Engineer: The target is a bacterial transcriptional regulator, possibly just one domain of it: MKLKYVRESEVLKALAHPVRLQMVEIITSLREDECSVSTIQKKLGMPQSTVSQHLQILRNKGIIEGNKRKAAICYRVKDRYAKEILRMLTGS

The starting antibody Fv, numbered sequentially along each chain, is: VH: QVQLLESGAELARPGASVKLSCKASGYTFTDYSMQWVRQRPGQGLEWIGAIYIRSGSIRYSQKFKGKATLTADTSSSTASMQLSSLASEDSAVYYCARLPSENDYWGQGTSVTVSS VL: DIQMTQSPSSLSASLGGKVTITCKANQDIPISLAWYQHKPGKGPRLLIYYGKLLQSGISSRFSGSGSGRDYSFSISNLEPEDAATYYCLQSYKDLSTFGGGTKLEIK

Predicted complex (target, then binder):
């Protein structure tokens, strides 16, 4: 049996955490030349291990992707539904 | 040590164009944007626009669309801004700047004077 | 373009005192705000980034707070060198906007 909202449900479950919602918001706010885990960590004010755990959850669900750029991995929001959810939450 | 060295002062007549340059050194030029800011006499700082060197993307403040044109030359690590159709209100000091979130660097400023 | 409303436009304060300056955006700018000091004849100097983090080499007399749309900047134990104009800068995504500035005089 194939349910209608499987992908949307996975996106919502992955975003159902205040840290992960804030991470997605931060990633969408980054300038083209701001992309490292260090930037995300400093904006959140959280330990790197905590940030890495949540980033892995978002990456595994296909919400964000990392692209290597020289000395760093640059993150951006990949999932269209996640982008729309954040636009609703922020009024952007 | 990061350094942004701007071109010298410009004196121009109304309607003319000028091209300001900003030579970067001490860092990998393509890793950062170059941004431009002006300050008119007695006025605050105004953000003009940014050029993202790696991608070639350019963004302008709405006020400066059509006034400013940003370019960059990676072989010489030089960013440039052309100001067109100059008017007296364009008389100002113009800065190039590298404005990342954690560190910033500014040029020394280039004075542009538009007089008839 | 995102609008930044900076208040007040000017103020005077005494040595050893404290001042607070605010910037309000017309939309959320998730922790994408910096505070600059600008003195005549010098380039602007970064004091605070990401709303509250102190730039290396800047006195802890400077502080910042806020999130979303509302940000505050304070200087404590005012010194003569603090006389300057202060600006917030939002850098949400690819566009930036300076606040209107606050001229601080030390009397």
């Amino acid at each position: 049996m194939k349910l209608k909202y499987v992908r949307e449900s996975e996106v919502l479950k992955a975003l159902a955490h205040p840290v992960r919602l804030q991470m997605v918001e931060i990633i969408t706010s980054l300038r083209e030349d701001e992309c490292s885990v260090s930037t995300i960590q400093k904006k959140l004010g959280m330990p790197q291990s905590t940030v890495s755990q949540h980033l892995q959850i978002l990456r595994n669900k296909g919400i964000i992707e990392g692209n290597k750029r020289k000395a760093a991995i640059c993150y951006r929001v990949k999932d269209r539904y996640a982008k729309e959810i954040l636009r609703m939450l922020t009024g952007s | 040590q990061v350094q942004l060295l701007e071109s010298g002062a410009e004196l121009a007549r109304p309607g003319a164009s000028v091209k300001l340059s900003c030579k970067a050194s001490g860092y990998t030029f393509t890793d950062y944007s170059m941004q431009w800011v002006r300050q008119r006499p007695g006025q605050g700082l105004e953000w003009i626009g940014a050029i993202y060197i790696r991608s070639g993307s350019i963004r302008y403040s709405q006020k400066f669309k059509g006034k400013a044109t940003l370019t960059a030359d990676t072989s010489s690590s030089t960013a440039s801004m052309q100001l067109s159709s100059l008017a007296s209100e364009d008389s100002a000091v113009y800065y190039c700047a590298r404005l990342p979130s954690e560190n910033d660097y500014w040029g020394q400023g280039t004075s542009v004077t538009v007089s008839s | 373009d995102i609008q930044m409303t900076q208040s007040p436009s000017s103020l005077s304060a005494s040595l050893g005192g404290k001042v607070t300056i605010t910037c309000k955006a017309n939309q959320d700018i998730p922790i994408s705000l910096a505070w600059y000091q600008h003195k005549p004849g010098k380039g602007p100097r970064l004091l605070i980034y990401y709303g509250k983090l102190l730039q290396s080499g800047i006195s802890s007399r400077f502080s910042g707070s806020g999130s979303g749309r509302d940000y505050s900047f304070s200087i404590s134990n005012l010194e003569p060198e603090d006389a300057a104009t202060y600006y917030c800068l939002q850098s949400y995504k690819d566009l930036s906007t300076f606040g209107g500035g606050t001229k601080l005089e030390i009397k």

Analyst: The structures are computed, and every effect on binding is inferred from those models rather than measured.

Engineer: What does light-chain L53I do? Leu53, in CDR-L2, rests against the target's Lys42.

Analyst: The variant ranks about the same, so the parent sequence stays. Ile53 still lies against Lys42, and light-chain Tyr50 gains a hydrogen bond to the target's Thr39. Either hydrophobic side chain seems able to cover the lysine's hydrocarbon stem.

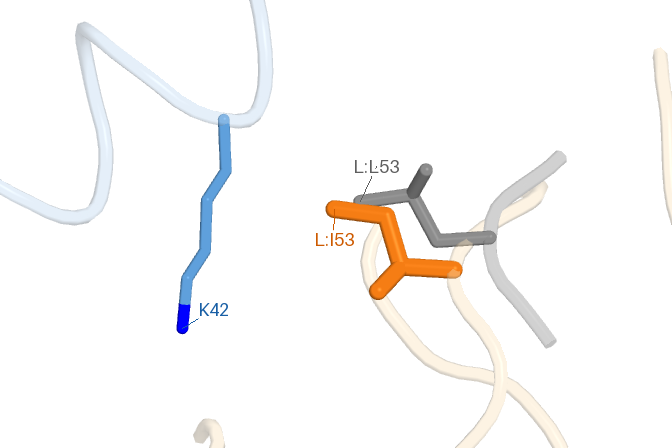
Light-chain L53I beside the target's Lys42, with the old side chain in gray, the new one in orange and target residues in blue. In every panel, a dashed line is a polar contact in that particular model; only those that persist from model to model count as bonds in the text.

Engineer: And heavy-chain S57D? That CDR-H2 serine only grazes the target's Glu32.

Analyst: It ranks far worse and is dropped. The antibody cannot be placed reliably on the target, so there are no new contacts to read. A likely cause is repulsion between the added carboxylate and Glu32, which begins a run of acidic target residues that continues through Asp33 and Glu34.

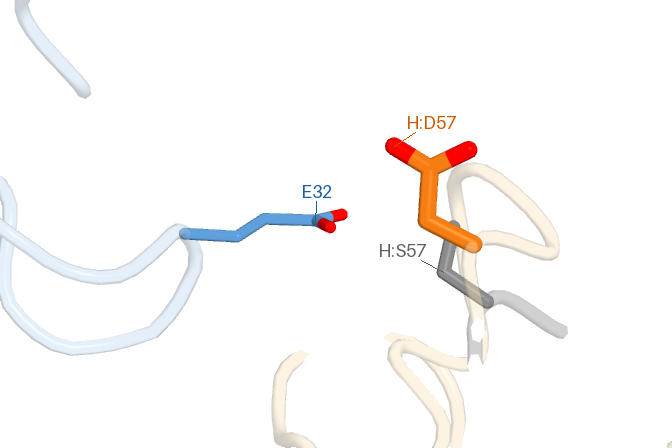
Heavy-chain S57D near the target's Glu32.

Engineer: Light-chain Tyr50, in CDR-L2, lies across the target's Thr39, Lys42 and Lys43. How does Y50R fare?

Analyst: Predicted binding is far weaker, with no dependable model of the complex, and Tyr50 stays. The mutation removes a broad ring that can cover the lysine stems, which may be the main loss. A positive charge beside those lysines probably adds to the cost.

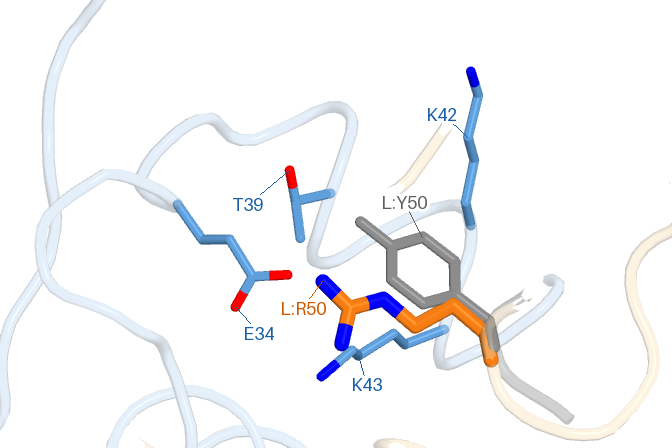
Light-chain Y50R, overlaid on the parent pose, with the target's Glu34, Thr39, Lys42 and Lys43.

Engineer: What about L99Q in CDR-H3? Heavy-chain Leu99 hydrogen-bonds through its backbone to the target's Arg31.

Analyst: This variant ranks far worse, and its position on the target is uncertain. Glutamine could offer the same backbone bond, so that contact does not explain the result. Leucine's shape and hydrophobicity may help support the loop, and it remains in the parent sequence.

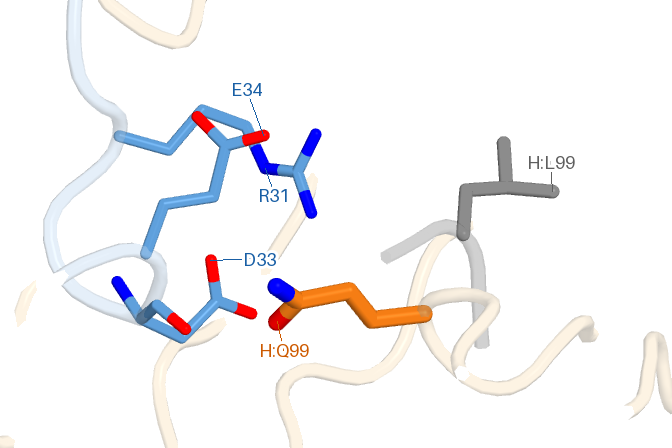
Heavy-chain L99Q, overlaid on the parent pose, with the target's Arg31, Asp33 and Glu34.

Engineer: Its neighbor, heavy-chain Pro100, makes only glancing contact with the target's Arg31. What happens with P100L?

Analyst: It ranks better and becomes the parent sequence. Leu100 reaches the target's Asp33 and Glu34, and light-chain Tyr50 gains a hydrogen bond to Glu34, although heavy-chain Leu99 loses its backbone bond to Arg31. The longer side chain apparently covers a part of the target loop that proline cannot reach.

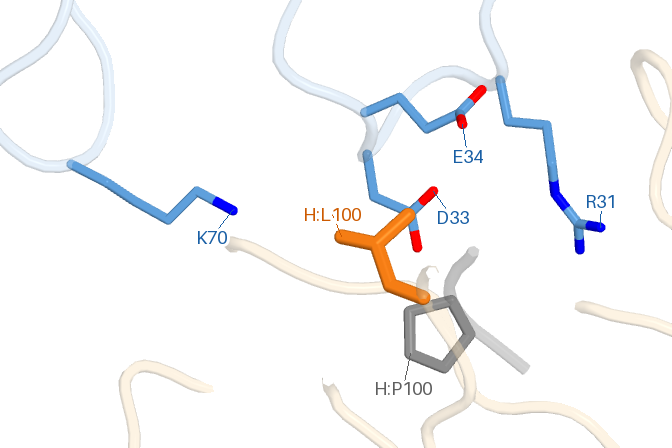
Heavy-chain P100L with the target's Arg31, Asp33, Glu34 and Lys70.

Engineer: Heavy-chain Tyr52, in CDR-H2, sits against the target's Glu32 and Asp33. How does Y52K compare?

Analyst: Far worse: no convincing complex emerges, and the mutation is discarded. Lysine looks complementary to those acids, but a flexible charged chain cannot reproduce a ring's flat surface. The fit here probably depends more on shape than on opposite charge.

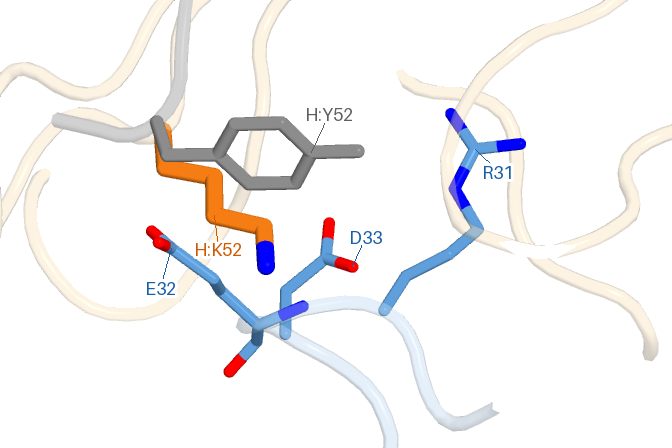
Heavy-chain Y52K, overlaid on the parent pose, with the target's Arg31, Glu32 and Asp33.

Engineer: Take heavy-chain Y52F and L100H together with light-chain I31V. On the target, Tyr52 touches Glu32 and Asp33, Leu100 touches Asp33 and Glu34, and Ile31, in CDR-L1, touches Lys43.

Analyst: Predicted binding is stronger, and all three mutations enter the parent sequence. Phe52 and Val31 keep the contacts of the residues they replace. His100 lies against Glu34 and hydrogen-bonds to the backbone of Asp33.

Elsewhere, heavy-chain Leu99 recovers its bond to the target's Arg31, while light-chain Pro30 and Tyr50 gain contact with the target's Ser29 and Glu34, respectively. Heavy-chain Ser57 loses a hydrogen bond to the target's Glu32. Histidine plausibly suits this polar loop by combining bulk with hydrogen bonding, but the gain cannot be assigned to any one mutation.

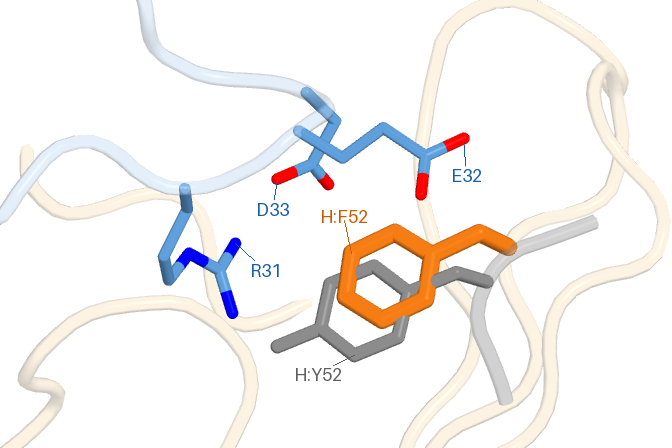
Heavy-chain Y52F with the target's Arg31, Glu32 and Asp33.

Engineer: How about heavy-chain F52N and H100S with light-chain P30I? Phe52 and His100 have the contacts just described, and Pro30, in CDR-L1, meets the target's Glu25, Ile26 and Ser29.

Analyst: The combination ranks worse and is set aside. Asn52 trades the ring's packing for a hydrogen bond to the target's Glu32. Ser100 only brushes the target's Arg31, and heavy-chain Ser101 loses its backbone bond to the target's Glu34. Ile30 keeps proline's contacts and adds a backbone hydrogen bond to the target's Lys43. The reduced heavy-chain coverage may outweigh that addition, though the effects are not separable here.

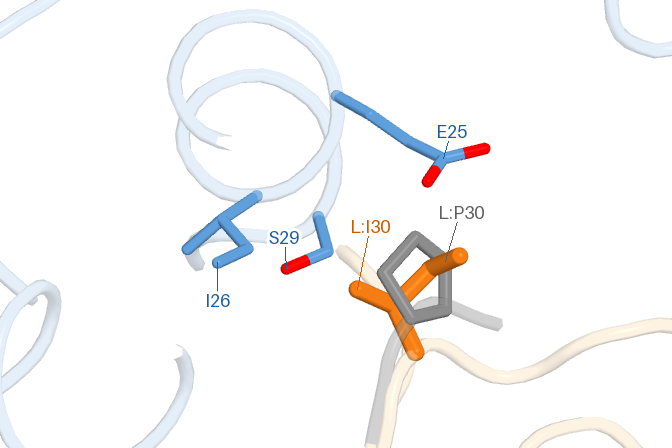
Light-chain P30I with the target's Glu25, Ile26 and Ser29.

Engineer: What does heavy-chain H100A do alone? It replaces the histidine that meets the target's Asp33 backbone and Glu34.

Analyst: Predicted binding weakens, so His100 stays. Ala100 is left with a faint contact to the target's Arg31. Heavy-chain Ser101 loses its backbone bond to the target's Glu34, heavy-chain Glu102 its packing against the target's Lys42, and light-chain Pro30 its contact with the target's Ser29. Position 100 seems to need enough reach to engage the acidic loop, which may also steady neighboring contacts.

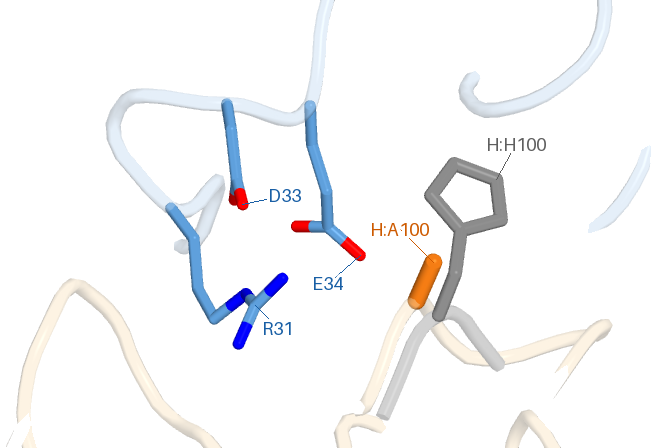
Heavy-chain H100A with the target's Arg31, Asp33 and Glu34.

Engineer: Consider heavy-chain F52Y and L99V plus light-chain K93R. On the target side, Phe52 covers Glu32 and Asp33, and Leu99's backbone bonds to Arg31. Lys93, in CDR-L3, touches Thr28 and Ser29, with a backbone-to-backbone bond to the latter.

Analyst: This one ranks worse, leaving the parent sequence unchanged. Tyr52 and Val99 preserve the earlier contacts. Arg93 keeps both interactions with Ser29 and now hydrogen-bonds to the Thr28 backbone, while light-chain Tyr50 loses its packing against the target's Glu34. Such modest differences do not clearly explain the decline or identify the mutation responsible.

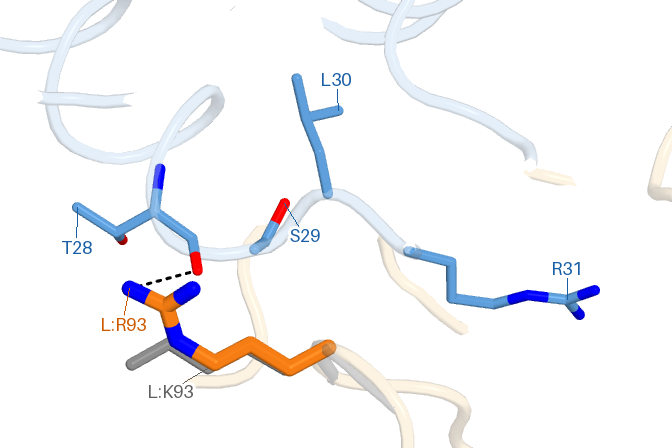
Light-chain K93R with the target's Thr28, Ser29, Leu30 and Arg31.

Engineer: What about heavy-chain S33K with light-chain Y50D and D94W? Ser33, in CDR-H1, hydrogen-bonds to the target's Asp33 through both backbone and side chain. Tyr50 spans the target's Glu34, Thr39, Lys42 and Lys43. Asp94, in CDR-L3, bonds to the backbone of the target's Glu32, despite their like charges.

Analyst: The variant ranks far worse, has no trustworthy binding orientation and is not kept. Lysine may crowd Ser33's site, and tryptophan may crowd Asp94's. Asp50 could attract the lysines, but it gives up the ring and brings negative charge near Glu34. Any of these could contribute.

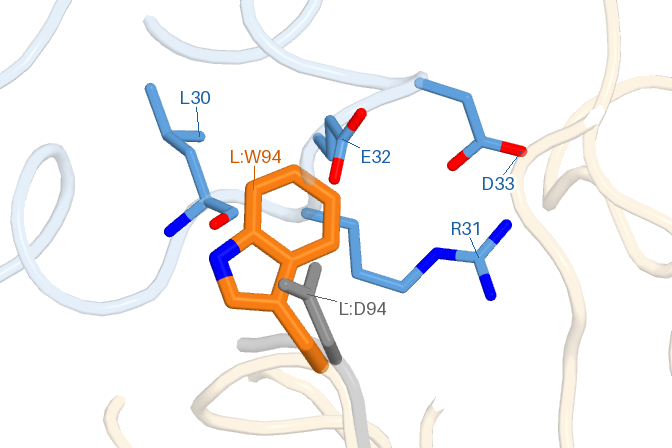
Light-chain D94W, overlaid on the parent pose, with the target's Leu30, Arg31, Glu32 and Asp33.

Engineer: And light-chain P30V alone? Pro30 nestles against the target's Glu25, Ile26 and Ser29.

Analyst: It ranks better, so Val30 joins the parent sequence. Valine retains that packing and adds a backbone hydrogen bond to the target's Lys43. Replacing proline probably lets the backbone adjust while keeping a compact hydrophobic side chain in place. Ile30 makes the same bond, which suggests that the earlier combination suffers from its heavy-chain mutations.

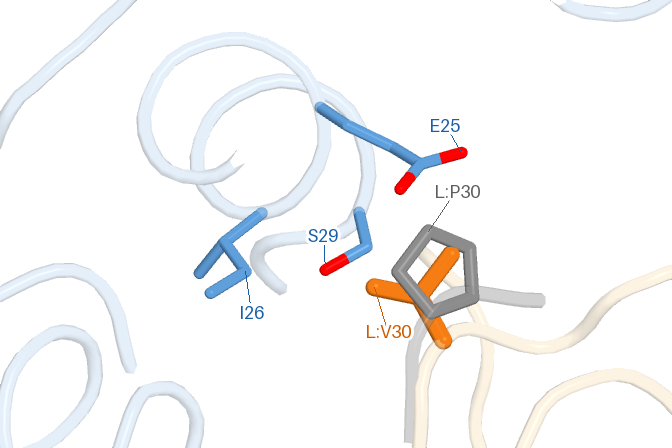
Light-chain P30V with the target's Glu25, Ile26 and Ser29.

Engineer: How does light-chain D94W do by itself? Asp94 bonds to the backbone of the target's Glu32 and sits near its negative charge.

Analyst: Predicted binding is far weaker, and Asp94 is retained. Trp94 bonds through its backbone to the target's Arg31, and light-chain Lys93 and Ser96 also gain bonds to that arginine. However, the Glu32 bond disappears, as does heavy-chain Leu99's bond to Arg31. Light-chain Val31 and Tyr50 lose packing against the target's Lys43 and Glu34, respectively. The bulky ring appears to rearrange the interface, costing more than removing the charge repulsion gains.

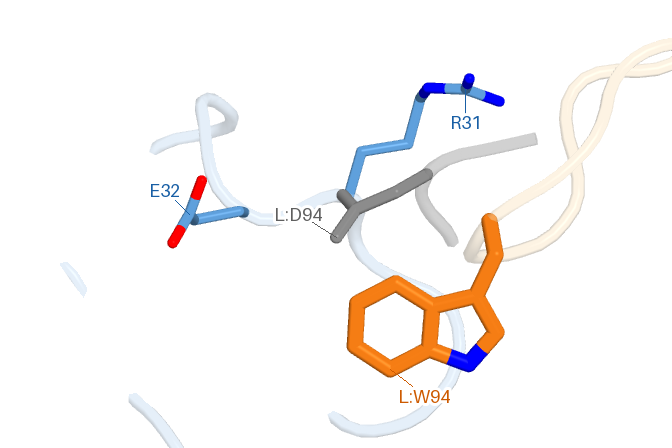
Light-chain D94W with the target's Arg31 and Glu32.

Engineer: What happens with heavy-chain S33V, where serine's backbone and hydroxyl both bond to the target's Asp33?

Analyst: It ranks worse, so serine stays. Val33 keeps the backbone bond and presses against the target's Arg31 and Asp33, but has no hydroxyl for the side-chain bond. Contact with Asp33 is gained by heavy-chain His100 and lost by heavy-chain Phe52. Light-chain Tyr50 loses its packing against the target's Glu34 and its bond to Thr39. A small hydrogen-bond donor seems to suit this aspartate better than extra hydrophobic surface.

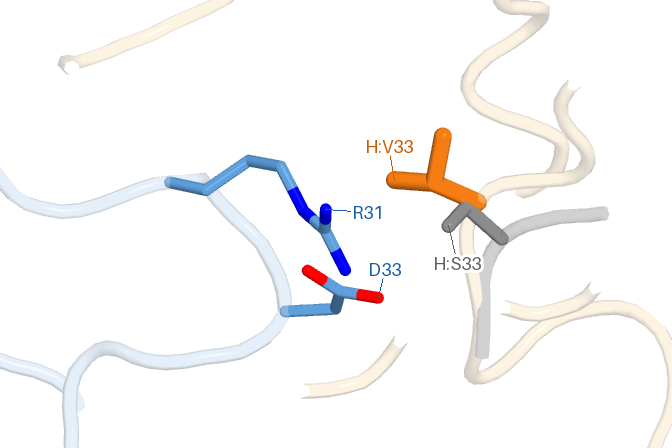
Heavy-chain S33V with the target's Arg31 and Asp33.

Engineer: What about heavy-chain D31Q, F52W and H100D together? Asp31, in CDR-H1, forms a salt bridge with the target's Lys70. Phe52 covers the target's Arg31, Glu32 and Asp33, while His100 hydrogen-bonds to its Asp33 backbone and Glu34.

Analyst: They rank far worse and are not carried forward. Gln31 touches Lys70 without the salt bridge, Trp52 contacts only Glu32, and Asp100 holds no stable contact with the target. Heavy-chain Ser101 loses its backbone bond to Glu34, light-chain Tyr50 its packing on that residue, and light-chain Asp94 its bond to Glu32. Repulsion between Asp100 and the acidic loop is plausible, but all three positions give something up.

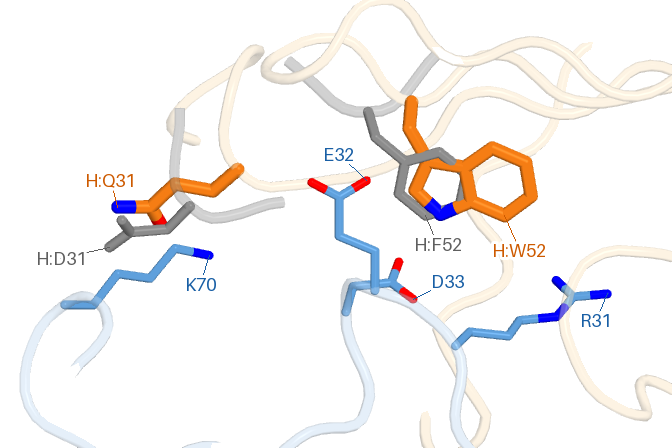
Heavy-chain F52W and D31Q with the target's Arg31, Glu32, Asp33 and Lys70.

Engineer: Which design is best overall?

Analyst: The one carrying heavy-chain Y52F and P100H with light-chain P30V and I31V. It ranks far better than the start, and its interface is predicted with confidence: VH: QVQLLESGAELARPGASVKLSCKASGYTFTDYSMQWVRQRPGQGLEWIGAIFIRSGSIRYSQKFKGKATLTADTSSSTASMQLSSLASEDSAVYYCARLHSENDYWGQGTSVTVSS VL: DIQMTQSPSSLSASLGGKVTITCKANQDIVVSLAWYQHKPGKGPRLLIYYGKLLQSGISSRFSGSGSGRDYSFSISNLEPEDAATYYCLQSYKDLSTFGGGTKLEIK

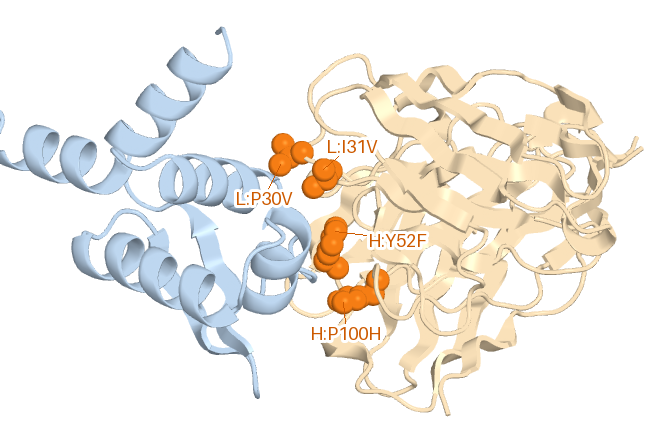
The whole final complex, with the target in pale blue, the antibody in pale orange and side chains that differ from the start as orange spheres.

Engineer: What does this target want from a binder?

Analyst: Along the target loop from Arg31 to Glu34, the predictions favor close packing combined with hydrogen bonds. On the heavy chain, that means a small donor such as serine at 33, a phenyl-sized ring at 52, leucine at 99, and a side chain with reach at 100, where histidine also bonds to the loop. Heavy-chain Ser101 and light-chain Asp94 add further hydrogen bonds.

For the target's helices, they favor compact hydrophobic residues at light-chain 30 and 31, tyrosine at 50, and leucine or isoleucine at 53. The salt bridges from heavy-chain Asp31 and Glu102 to the target's Lys70 and Lys42 persist in the best design, though neither is tested alone.

The predictions disfavor new acids near the acidic loop, charged replacements for the rings at heavy-chain 52 and light-chain 50, glutamine at heavy-chain 99, small residues at heavy-chain 100, and tryptophan at light-chain 94.